# Side-chain changes in a minibinder against sarcosine oxidase subunit gamma

The target is sarcosine oxidase subunit gamma from Novosphingobium.

Target sequence: MTEFFVSPAKALFALDLWDAADIVPRDIVLPGPGRALLGAGGAVLRVGPRRWWLDGAGLIADEALAGRGGLTEIGGGWARVRLVGDWRDLVMQSGLFDAEAPAFDPGAVAVTPLCHAPCVLHVRAQTWCEVFVAASHLAHCLAHWRELGWQQGVGT

Starting binder sequence: MPPPTREELRDVLERGIAAMEEVVADAPPRLRRDARILLKLFRRLRRKGTYQAAQLRHQAEYLRAIAKEHPTPELRSALAAVEALLRRRR

Backbone model:
């Protein structure tokens, strides 16, 4: 079964650090390039050299940055799409991205266009991944994925 | 026009694979990366033995882009074969 499930990207924040460090002072462990960390409160995704996405409420307080970075709410600009089934095939058909690379396993993060739209991919399991799609391009991506034989699943 | 047979699809995909292997061997580094990915996509379709027309159409777009930047007789021939298949499947 090849299904997608759409939801809002609520409580999504971009963390920028002014210094090139993987360690913030205090309360958060930041993943290295191309990786995410899952915790009880949500996920932290490495999306750039000095940028992470915090997927979950209250993962870091602005005070914990101590002026060494910035925190921006970005959830309104993104949609969350869960792809269940042969999602690697869908990703490779949607953009020129090697979703079969061995390092692209659970916990991997990629920033790449799909359907000519900005996307962030987070591999959650062997059988599913999350794709954050720029909200202004969501309808186009879903139409493309339906053309490729994917269907919206029940409960979304 | 009759749809392509599995054998016709396989033959066209093998032609594309061979042309892309030449790109991986001989082209500038930028194009080699794109060619390696498209090569994986063609090999994946060959293993399946079936496809939706949208899948092949999207791969043909990438093949056309590579053939434009690195024109060879093999790439042009492979692209023409893929496009002929797509006309039969539409």
């Amino acid at each position: 079964m090849t299904e997608f499930f759409v939801s809002p990207a609520k409580a999504l924040f971009a963390l920028d650090l002014w210094d090139a460090a993987d360690i913030v002072p205090r309360d958060i462990v930041l993943p290295g390039p191309g990786r995410a960390l899952l915790g009880a409160g949500g996920a932290v995704l490495r999306v750039g050299p000095r940028r992470w996405w915090l997927d979950g409420a209250g993962l870091i307080a602005d005070e914990a940055l101590a002026g060494r970075g910035g925190l921006t709410e970005i959830g309104g600009g993104w949609a969350r799409v869960r792809l269940v089934g042969d999602w690697r095939d869908l990703v490779m058909q949607s953009g020129l991205f090697d979703a079969e690379a061995p390092a692209f396993d659970p916990g991997a993060v990629a920033v790449t266009p799909l359907c000519h739209a900005p996307c962030v991919l987070h591999v959650r399991a062997q059988t599913w991944c999350e794709v954050f799609v720029a909200a202004s391009h969501l309808a186009h991506c879903l139409a493309h994925w339906r053309e490729l034989g994917w269907q919206q699943g029940v409960g979304t | 026009m009759p749809p392509p047979t599995r054998e016709e699809l396989r033959d066209v995909l093998e032609r594309g694979i061979a042309a892309m292997e030449e790109v991986v061997a001989d082209a500038p580094p930028r194009l080699r990366r794109d060619a390696r990915i498209l090569l994986k996509l063609f090999r994946r379709l060959r293993r399946k033995g079936t496809y939706q027309a949208a899948q092949l159409r999207h791969q043909a777009e990438y093949l056309r882009a590579i053939a434009k930047e690195h024109p060879t007789p093999e790439l042009r021939s492979a692209l023409a074969a893929v496009e002929a298949l797509l006309r039969r499947r539409r």

All structures and binding outcomes described here are computational estimates, and none has been measured.

## 1. R33E, K48N, Q52V and Q55Y

In the starting binder, the first baseline, R33 grazes target L96 and K48 forms a salt bridge with target D89. Binder Q52 contacts target L148 and G149, while Q55 rests against target Q93. Changing all four is predicted to be very harmful. No reliable complex emerges, and although losing the salt bridge may contribute, no single change can be blamed.

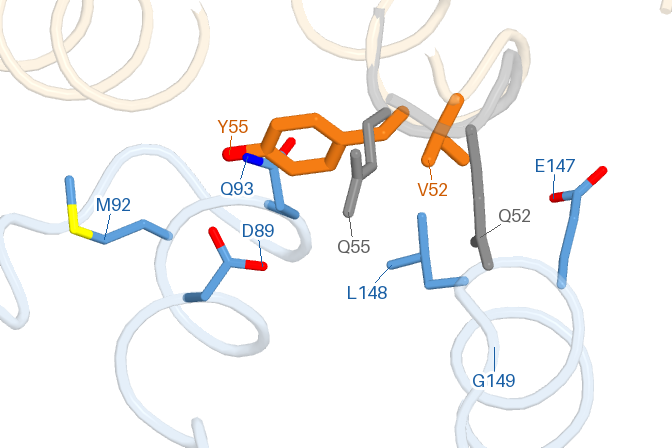
Q55Y and Q52V are laid onto the earlier pose near target Q93 and L148, with old side chains gray, new ones orange and target residues blue. Only one of the repeated predictions is pictured each time, with dashes for its possible hydrogen bonds; some don't hold up in repeat predictions, and the text doesn't count them.

## 2. R44E

Binder R44, on helix 2, forms salt bridges with target D86, D89 and E100. With glutamate here, the design is predicted to bind far worse. Its placement becomes uncertain, probably because this acidic patch repels another negative charge.

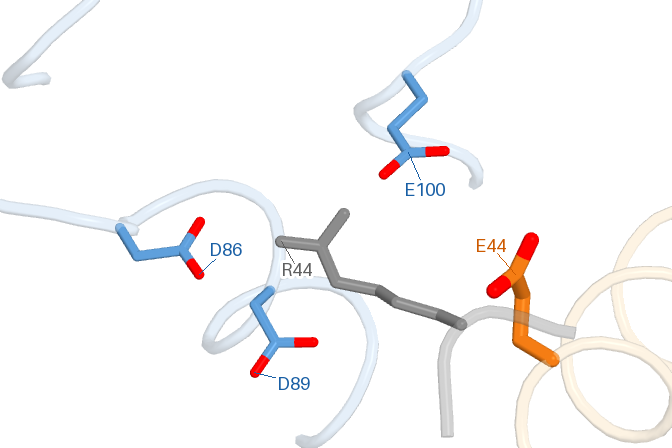
R44E is shown with target D86, D89 and E100.

## 3. R33Q, K40R, Q52N and Q55N

Binder K40, on helix 2, pairs with target D98, while R33, Q52 and Q55 lie against target L96, L148 and Q93, respectively. The combined changes are predicted to be harmful. Without a dependable structure the cause is unclear, and the starting binder remains the baseline.

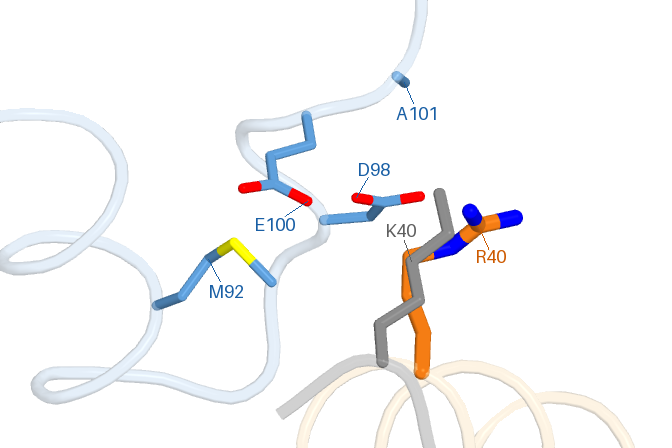
K40R is shown near target M92, D98 and E100.

## 4. D34L

Binder D34, on helix 2, lies against target L96. Leucine is predicted to be harmless but offers no advantage and is not kept. It preserves the contact, and binder Y62 gains a hydrogen bond to the backbone of target G95. A more hydrophobic side chain apparently adds little here.

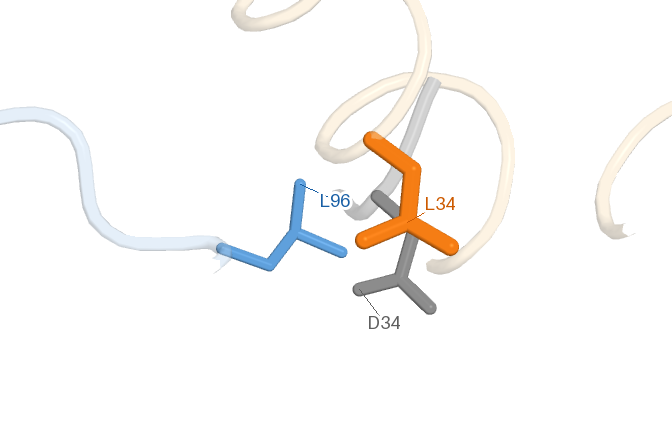
D34L is shown beside target L96.

## 5. Q52N

Binder Q52, in the loop before helix 3, touches target L148 and hydrogen-bonds to the backbone of target G149. Shortening it to asparagine is predicted to be helpful, and this design becomes the baseline. N52 only brushes target E147, L148 and G149, so its direct contacts do not explain the gain.

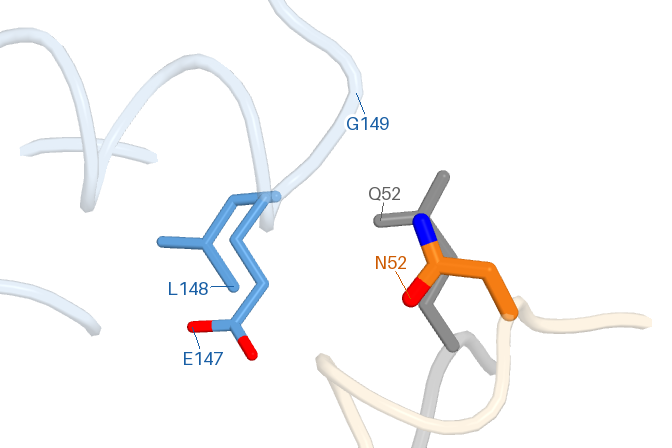
Q52N is shown with target E147, L148 and G149.

## 6. I37K

Binder I37, on helix 2, nestles against target M92, L96, F97 and D98. The lysine design is predicted to bind much worse. It has no well-defined bound position, perhaps because a flexible, charged residue poorly replaces branched hydrophobic packing in this baseline.

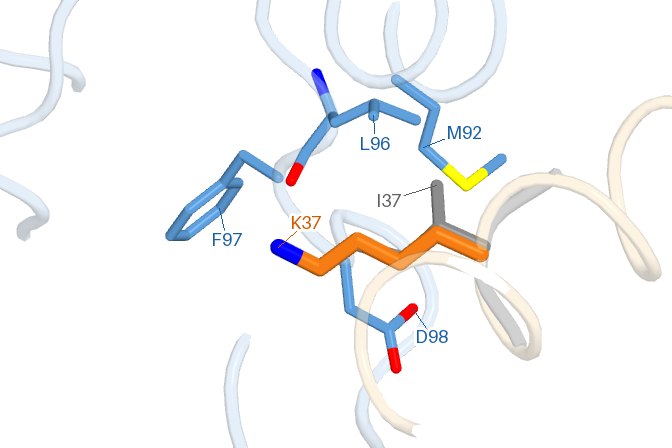
I37K is laid onto the earlier pose beside target M92, L96, F97 and D98.

## 7. I37S, L38A, K48R and Y62F

Binder I37 and Y62 both contact target L96, and Y62 also hydrogen-bonds to the backbone of target Q93. Binder L38 skims target L96, while K48 now lacks a stable partner. Together the changes are predicted to be very harmful. The complex cannot be modelled reliably; reduced hydrophobic cover around target L96 is a plausible cause.

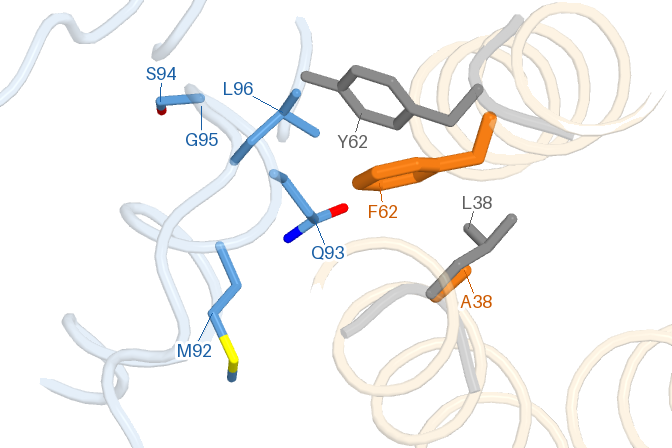
Y62F and L38A are shown near target Q93, G95 and L96.

## 8. D34A, N52T, Q55D and H58Y

Binder H58, on helix 3, hydrogen-bonds to target E147 and touches target L148. D34 meets target L96, while binder N52 and Q55 make only glancing contacts. This design is predicted to bind about equally well and is not adopted.

Y58 reaches target S94, C115, H116 and H144 and hydrogen-bonds to target H140, while D55 bonds to target Q93. Binder A34 and T52 make little contact, and Y62 loses its backbone bond, so gains and losses may cancel.

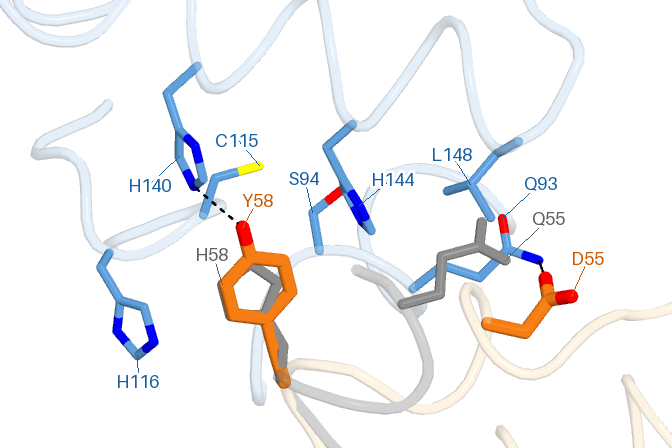
H58Y and Q55D are shown near target Q93, H116, H140 and H144, with the old binder laid onto the new pose.

## 9. I37K, L41I, R44H and H58F

Binder I37 covers the patch around target L96, and L41 contacts target M92 and Q93. R44 pairs with the target's acidic patch, and H58 with target E147. The combination is predicted to bind far better and becomes the baseline.

The binder shifts, with F58 settling against target S94, C115, H116 and H144. I41 spans target M92 and L96, while K37 and binder L38 also lean on L96. H44 hydrogen-bonds to target D89 and E100. The shift may explain why I37K, harmful alone, is now accommodated, but no change can be credited separately.

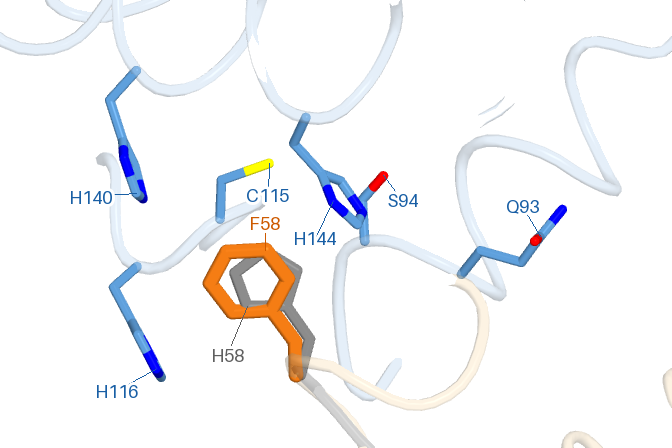
H58F is shown with target S94, C115, H116 and H144, with the old binder laid onto the new pose.

## 10. R6Q, I41L, H44R and R89E

Binder I41 and H44 hold the contacts just described. R89, on helix 4, forms a salt bridge with target E147, whereas R6, on helix 1, has no lasting contact. These changes are predicted to be very harmful.

R44 regains its salt bridges, but L41 misses target L96, E89 loses target E147, and binder R47 loses target E100. Any of these losses could contribute.

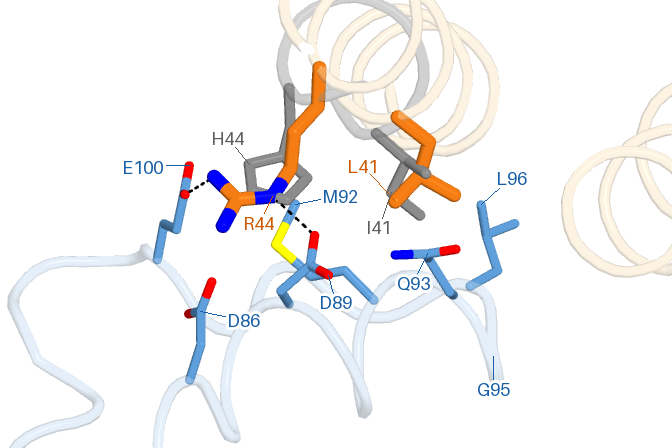
H44R and I41L are shown with target D86, D89, M92, L96 and E100.

## 11. I41L

Binder I41, on helix 2 against target M92 and L96, now changes alone. The design is predicted to bind far worse, and no trustworthy arrangement is found. Since the two residues are isomers, the shifted interface seems to depend on where the side chain branches. This change could account for much of the loss in design 10.

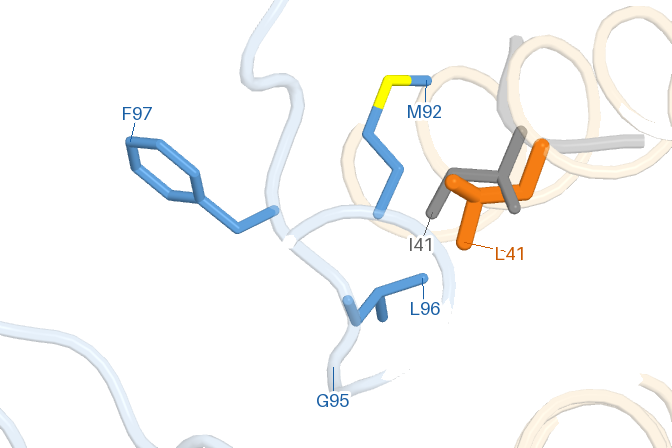
I41L is shown near target M92, G95, L96 and F97.

## 12. Q55K

Binder Q55, on helix 3, rests against target Q93. Lysine is predicted to be very harmful. It keeps that contact, but binder K48 parts from target D89, and binder Q59 loses its hydrogen bond to the backbone of target G95. The longer, positive side chain may unsettle its neighbours.

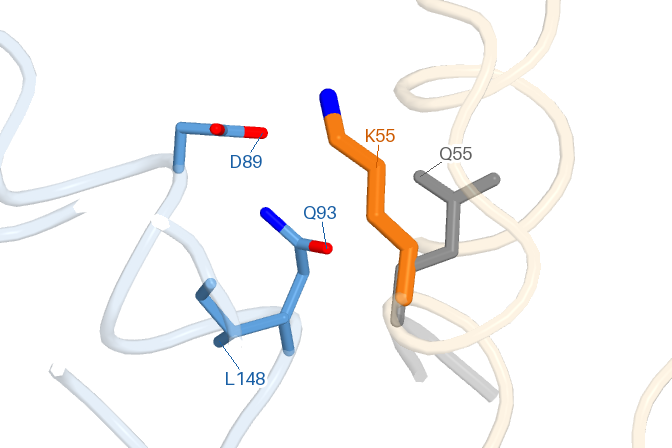
Q55K is shown with target D89, Q93 and L148.

## 13. K37M

Binder K37 lies along target L96. Methionine is predicted to be harmless, with no clear benefit, so lysine stays. M37 additionally reaches target F97 and D98, while binder F58 loses target S94. In this pose, position 37 apparently need not be fully hydrophobic.

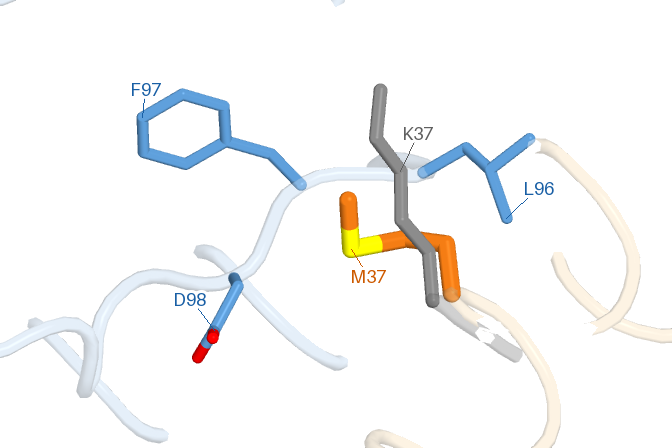
K37M is shown beside target L96, F97 and D98.

## 14. T50V

Binder T50, in the loop between helices 2 and 3, makes no persistent contact with the target. Valine is predicted to be helpful and joins the baseline. V50 also stays off the target, but binder Q55 gains a hydrogen bond to target Q93, while binder K48 loses its salt bridge with target D89. The benefit may arise indirectly through loop shape.

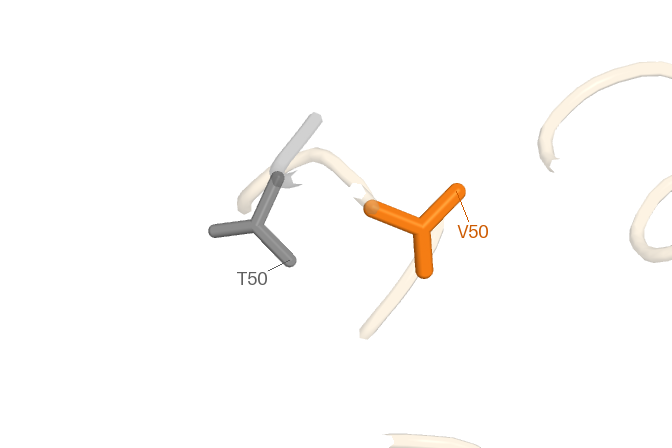
T50V is shown with no target residue close enough to draw.

## 15. Q59V

Binder Q59, on helix 3, hydrogen-bonds to the backbone of target M92 and G95. The valine design is predicted to bind much worse and is dropped. V59 makes no stable contact, binder F58 slips from target C115 and H116, and binder N52 loses its bond to the backbone of target E147. The glutamine amide probably anchors the helix in a way that valine cannot.

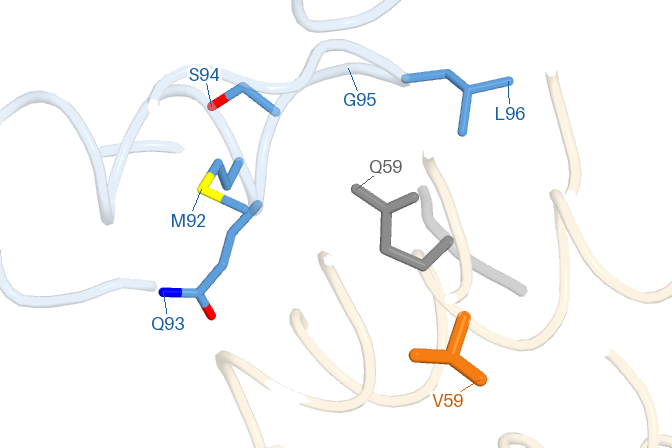
Q59V is shown with target M92, Q93 and G95.

## The final design and what the target favors

Design 14 is the best overall and is predicted to bind far better than the start. It carries I37K, L41I, R44H, T50V, Q52N and H58F.

Final binder sequence: MPPPTREELRDVLERGIAAMEEVVADAPPRLRRDARKLLKIFRHLRRKGVYNAAQLRFQAEYLRAIAKEHPTPELRSALAAVEALLRRRR

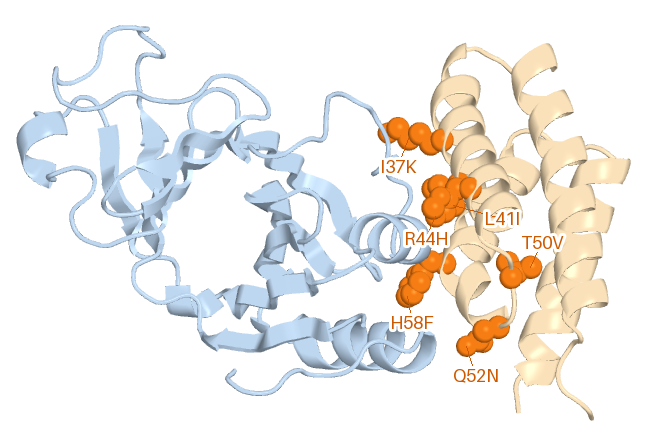
The final complex shows the target in pale blue, the binder in pale orange and the changed side chains as orange spheres.

On binder helix 2, the predictions favor isoleucine at 41 against target M92 and L96, with positions 34, 37 and 38 also surrounding L96. Position 34 is tolerant, whereas tolerance at 37 depends on its context. The target's acidic D86, D89, D98 and E100 suit positive or hydrogen-bonding partners, supplied by binder K40, H44, R47 and K48.

On helix 3, the favored arrangement places an aromatic ring at 58 against target C115, H116 and H144, glutamine at 55 beside target Q93, and glutamine at 59 bonded to the target backbone. The preceding loop favors valine at 50 and asparagine at 52.

The predictions argue against a negative charge at binder position 44 and, in the shifted pose, against leucine at 41, lysine at 55 and a short nonpolar residue at 59.